# Side-chain changes in a minibinder against a bacterial PIN domain

The starting design is a 64-residue minibinder that lays two helices across a largely helical surface of its target, a bacterial PIN domain-containing protein. All structures and binding effects described here are inferred by computation, not observed in experiments.

Target sequence: MKIEDYLIQGKKLFLDTAPVIYYVENNPQYQSLVNYVFENLDSGLLSAVTSPITLSECLVYPYRLGLTELKEDFIDLIVSGVNVEFIQIDELIAKQASQLRAKYNLALLDSLQISVAIVAKCDVFLTNDIQLKRVTELPILVLSDFLAGGKNG

Starting binder: MRLSKKQRRSRRIKRRIEERSPLARFVMSYILFRKKHGPGVEAEFKEWYRENYGDSDFDDLDLE

The binder's first helix presents R11, K14 and R16 to the target's acidic D42, E39, E69 and D73. Its second helix sets M28, I31 and L32 around target I21, with V27 and Y30 against target Y61. Near the binder's C-terminus, the backbone of L63 hydrogen-bonds to target Y61 and R64.

Each candidate is made from, and compared with, the working design, meaning the best one so far.

## 1. I17A and L32H

With I17A and L32H together, the binder is predicted to bind worse. In the first helix, I17 touches target Y23, V24 and N26, while alanine reaches only V24. In the second, histidine keeps leucine's target neighbours, A18, I21 and Y22, but brings a polar ring into a mostly hydrophobic spot. This pair alone cannot show which change is responsible.

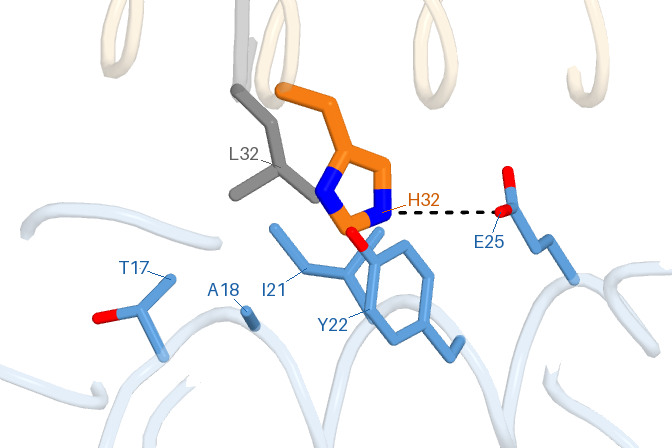
L32H beside target A18, I21 and Y22, with the old side chain gray, the new one orange and target residues blue. Only one of the repeated predictions is pictured each time, with dashes for its possible hydrogen bonds; a bond that most other predictions lack is treated as absent in the text.

## 2. L32H

L32H alone is predicted to bind far more weakly. Leucine nestles against target A18, I21 and Y22, whereas the histidine variant cannot be placed reliably on the target. The cost of burying polar ring nitrogens is a plausible cause. Since candidate 1 suffers less, I17A appears to soften the damage.

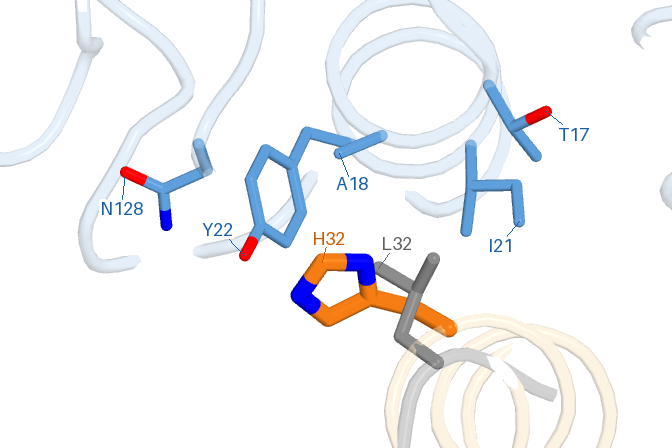
L32H with target T17, A18, I21, Y22 and N128.

## 3. L32F

Changing the same leucine to phenylalanine, L32F, gives a candidate predicted to bind far worse. Again there is no trustworthy model of the complex. Phenylalanine is hydrophobic, so polarity cannot be the whole story: the patch at target A18, I21 and Y22 probably suits leucine's shape better than a flat ring.

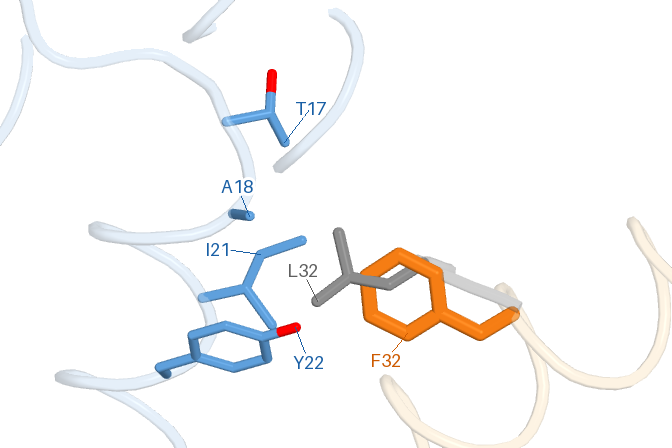
L32F among target T17, A18, I21 and Y22.

## 4. K14F

K14F, in the first helix, is predicted to bind more weakly. The lysine's salt bridge with target E39 gives way to a contact between the new ring and target Y23. Aromatic packing apparently does not make up for removing a charged, hydrogen-bonding tip.

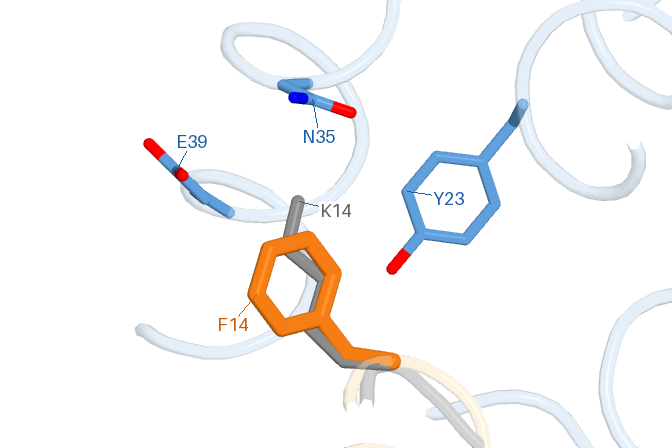
K14F near target Y23, N35 and E39.

## 5. I17G

The I17G candidate is predicted to bind better and becomes the working design. Where isoleucine rests against target Y23, V24 and N26, glycine only grazes V24, E25 and N26. Elsewhere, binder R12 gains a salt bridge with target D76, K14 loses its bridge to target E39, and V27 leaves target L65.

Less contact giving a better result suggests that isoleucine is too bulky here, and that removing it lets the helix settle. That would also fit the cushioning by alanine in candidate 1.

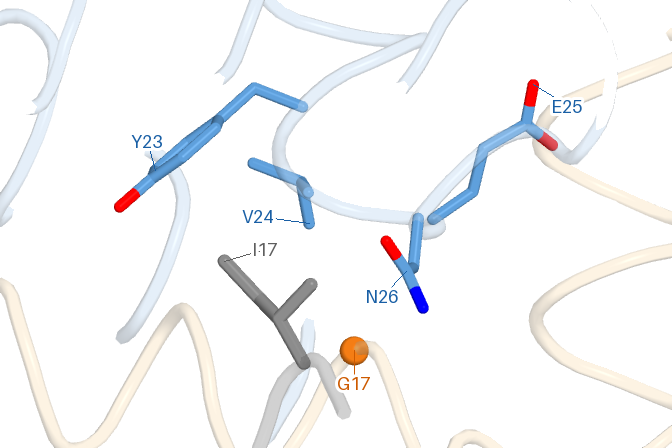
I17G facing target Y23, V24, E25 and N26.

## 6. K14L

With K14L, the design is predicted to bind worse. In the working design the lysine now lies against target Y23, and leucine does the same, so that contact does not explain the loss. Both hydrophobic replacements have fared poorly, which suggests that the position benefits from lysine's flexible stem and charged end.

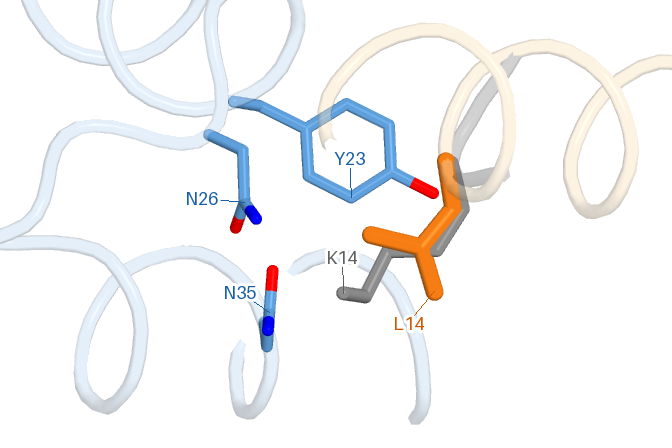
K14L alongside target Y23, N26 and N35.

## 7. M28L

M28L, in the second helix, is predicted to bind about as well as the working design and is not kept. Methionine spans target I21, V24, E25, L70 and F74, while the shorter leucine retains E25, L70 and F74. Binder R20 also picks up a contact with target L70. Covering L70 and F74 with a nonpolar side chain may be enough here.

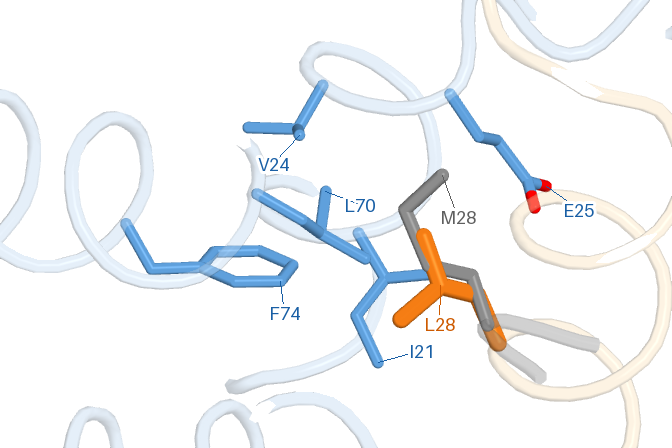
M28L surrounded by target I21, V24, E25, L70 and F74.

## 8. K6H and R20I

Combining K6H and R20I leaves predicted binding essentially unchanged, and neither is carried forward. Early in the first helix, histidine touches target V82 just as lysine does. In the loop after that helix, R20 gives up a hydrogen bond to the backbone of target V24 and a salt bridge with D73, and isoleucine leans on target E25 instead.

Binder R12 now pairs with target D73, which may compensate. An arginine-rich helix can offer more than one partner for the same carboxylate.

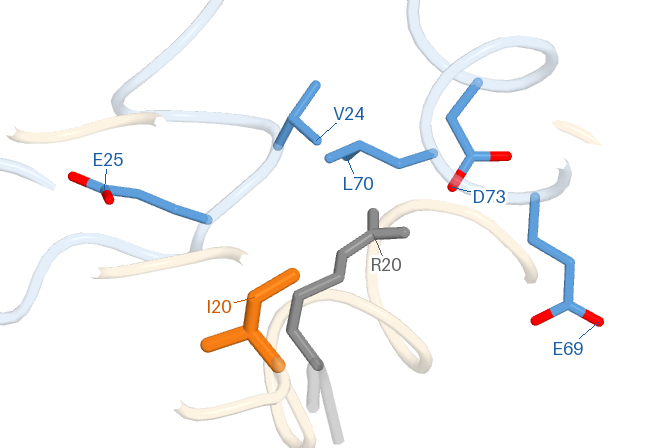
R20I with target V24, E25, E69, L70 and D73.

## 9. R20P and L23F

The candidate carrying R20P and L23F is predicted to bind far more weakly. Proline touches target E25 but loses arginine's polar links to V24 and D73. At the start of the second helix, phenylalanine adds target L65 to leucine's contact with L67.

The first helix loses contacts too, including the hydrogen bond from binder Q7 to the backbone of target D42. Proline may distort the loop, or the larger ring may shift the binder, but the two effects cannot be separated.

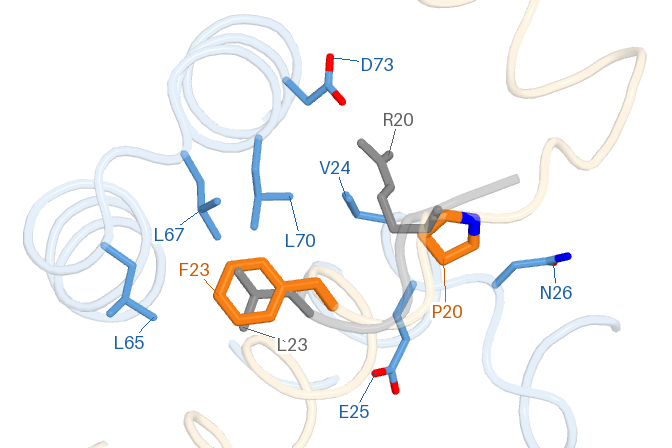
R20P and L23F near target V24, E25, L65, L67 and D73.

## 10. R20V and I31M

R20V paired with I31M is predicted to bind far worse. Valine trades the arginine's bonds to target V24 and D73 for contact with E25. In the second helix, methionine keeps isoleucine's contacts with target I21 and C58 and also reaches Y61.

Meanwhile, binder K35 loses its contact with target E57 and its salt bridge with D110. Losing charge pairs at two separate sites could outweigh the added packing, though neither change is tested alone.

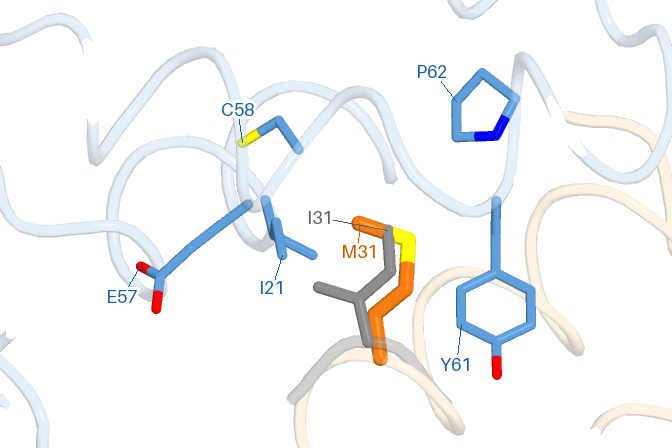
I31M amid target I21, E57, C58, Y61 and P62.

## 11. R20E and L32I

Together, R20E and L32I give a binder predicted to bind much more weakly. Its position on the target is too uncertain for new contacts to be read. Glutamate puts a negative charge where arginine pairs with target D73, and isoleucine moves the branch point of a side chain fitted against target T17, A18, I21 and Y22. Either could be costly.

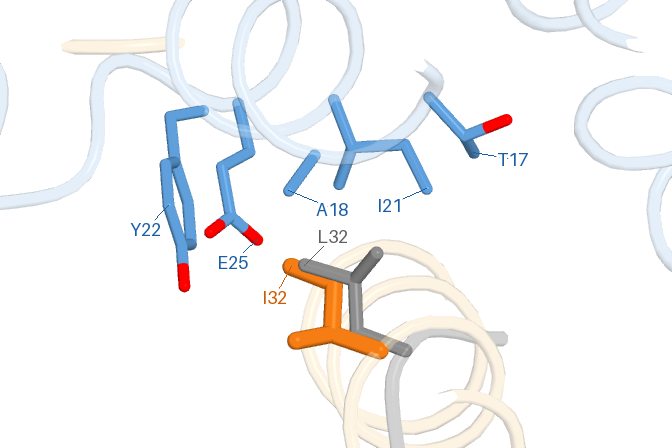
L32I next to target T17, A18, I21, Y22 and E25.

## 12. M28K and E64Y

With M28K and E64Y, the design is predicted to bind far worse, and no dependable bound arrangement emerges. Lysine would bring a charge into methionine's hydrophobic seat among target I21, L70 and F74. The binder's terminal E64 bonds to target R64 through its backbone, which tyrosine could in principle also do. Chemistry makes M28K the likelier culprit, but the pair does not prove it.

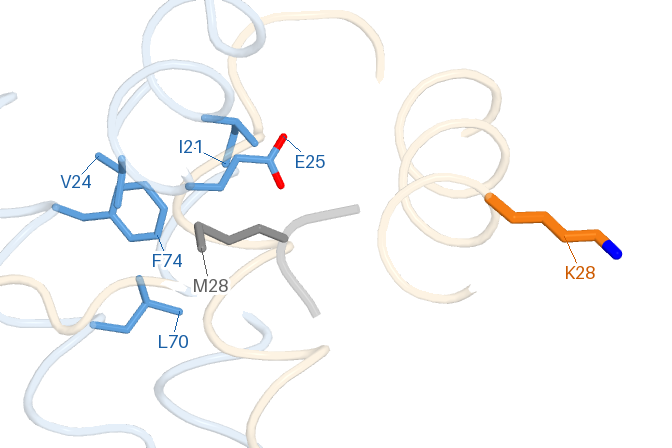
M28K laid onto the earlier design's pose, with target I21, V24, E25, L70 and F74.

## 13. S10T and R25L

The combination of S10T and R25L is predicted to bind more tightly, so both enter the working design. In the first helix, serine's hydrogen bond to target D42 is replaced by threonine's contact with Y23. In the second, arginine's hydrogen bond to the backbone of target E25 is replaced by leucine lying against that residue.

Exposed hydrogen bonds compete with water, so covering nonpolar surface may be worth more at these spots. The credit belongs to the pair.

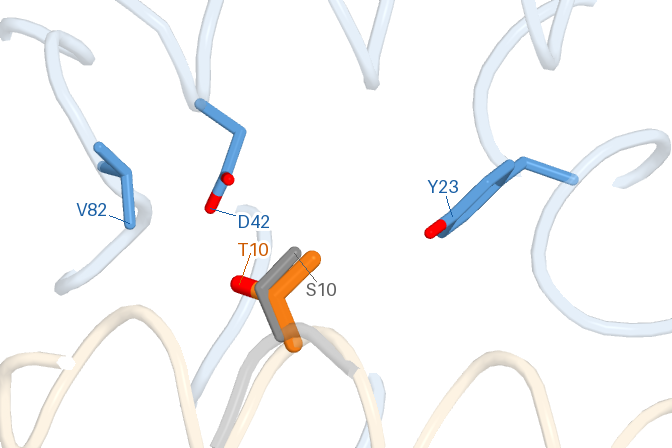
S10T beside target Y23, D42 and V82.

## 14. Y30F

Y30F makes no appreciable difference to predicted binding, and tyrosine stays. Either ring sits against target Y61 from the second helix, although neighbouring binder I31 loses its own contact with Y61 in this candidate. The hydroxyl seems to contribute little.

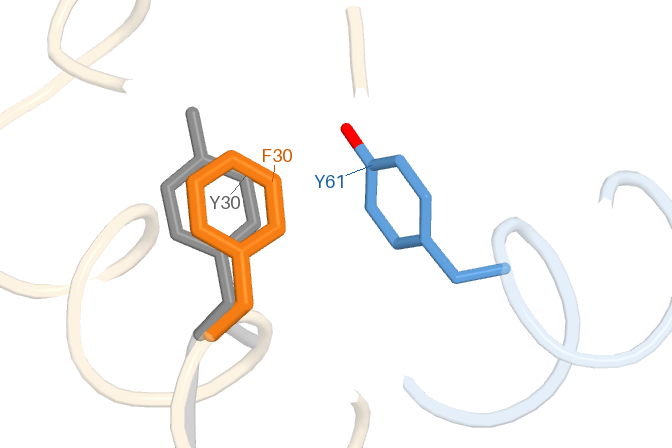
Y30F against target Y61.

## 15. G17S

After G17S, the binder is predicted to bind better, and the change is kept. Glycine merely skims target V24, E25 and N26, whereas serine makes fuller contact with V24 and N26. Since glycine earlier outperforms isoleucine, the likely explanation is a tight space that a small side chain can fill without crowding.

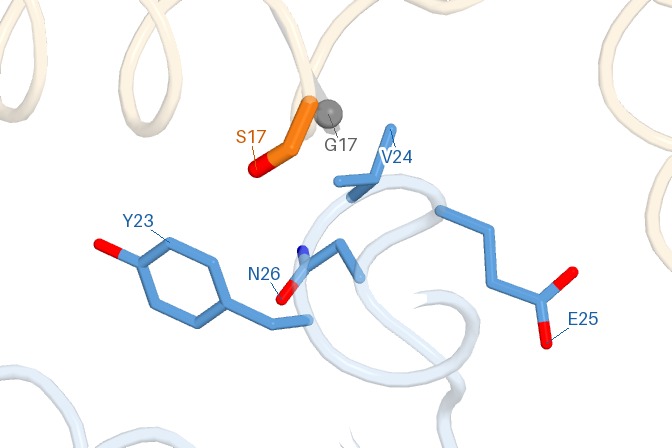
G17S opposite target Y23, V24, E25 and N26.

## 16. R16H

R16H, in the first helix, is predicted to bind about equally well and is not adopted. Arginine forms salt bridges with target E69 and D73, while histidine touches both and hydrogen-bonds to D73. Binder K6 and L23 also gain contacts with target V82 and L65, respectively. Together these may offset the lost charge pairs.

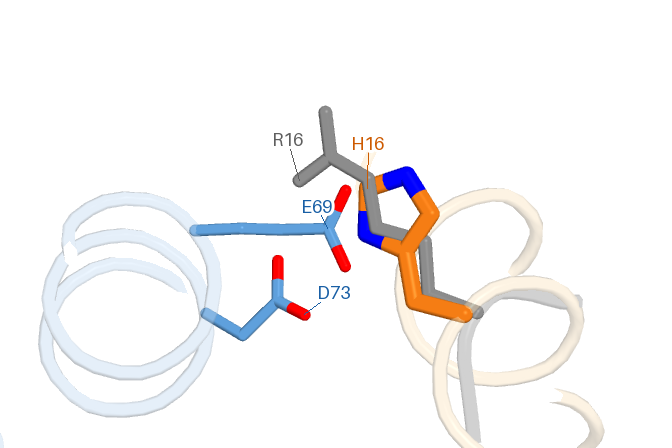
R16H with target E69 and D73.

## The best design and what this target wants

Candidate 15 is the best design overall. It differs from the start by S10T, I17S and R25L, is predicted to bind far more tightly, and has a confidently modelled interface.

Final binder: MRLSKKQRRTRRIKRRSEERSPLALFVMSYILFRKKHGPGVEAEFKEWYRENYGDSDFDDLDLE

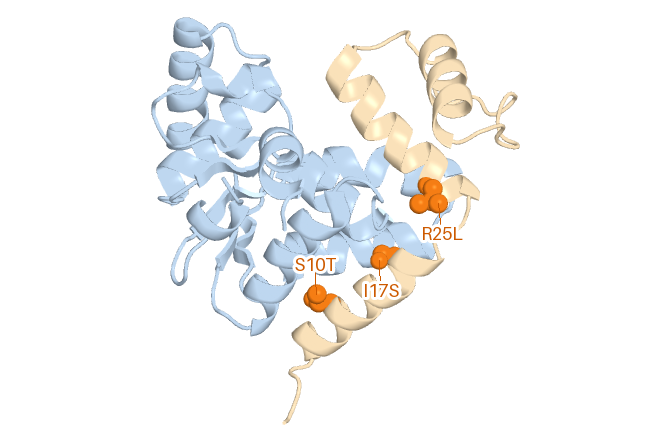
The whole final complex, with the target pale blue, the binder pale orange and the changed side chains T10, S17 and L25 as orange spheres.

The predictions favor a hydrophobic face on the binder's second helix. The clearest preference is for leucine at position 32, against target T17, A18, I21 and Y22. Position 28 accepts methionine or leucine beside target L70 and F74, position 30 accepts tyrosine or phenylalanine against target Y61, and I31 spans target I21, C58 and Y61.

Along the target stretch from Y23 to N26, they favor a small residue at binder position 17, with serine ahead of glycine, and the pairing of T10 with L25. Lysine is preferred at position 14, where in the final model it lies against target Y23 and hydrogen-bonds to N26 and N35.

Around this core, positive side chains meet the target's acids: binder R11 pairs with D42, R16 and R20 with E69 and D73, and K35 with E57 and D110. There is some latitude, since H16 is tolerated, as is I20 alongside H6.

The predictions argue against rings at binder position 32, bulk at 17 and hydrophobic replacements at 14. Lysine at 28 and proline, valine or glutamate at 20 also call for caution, although each is seen only alongside a second change.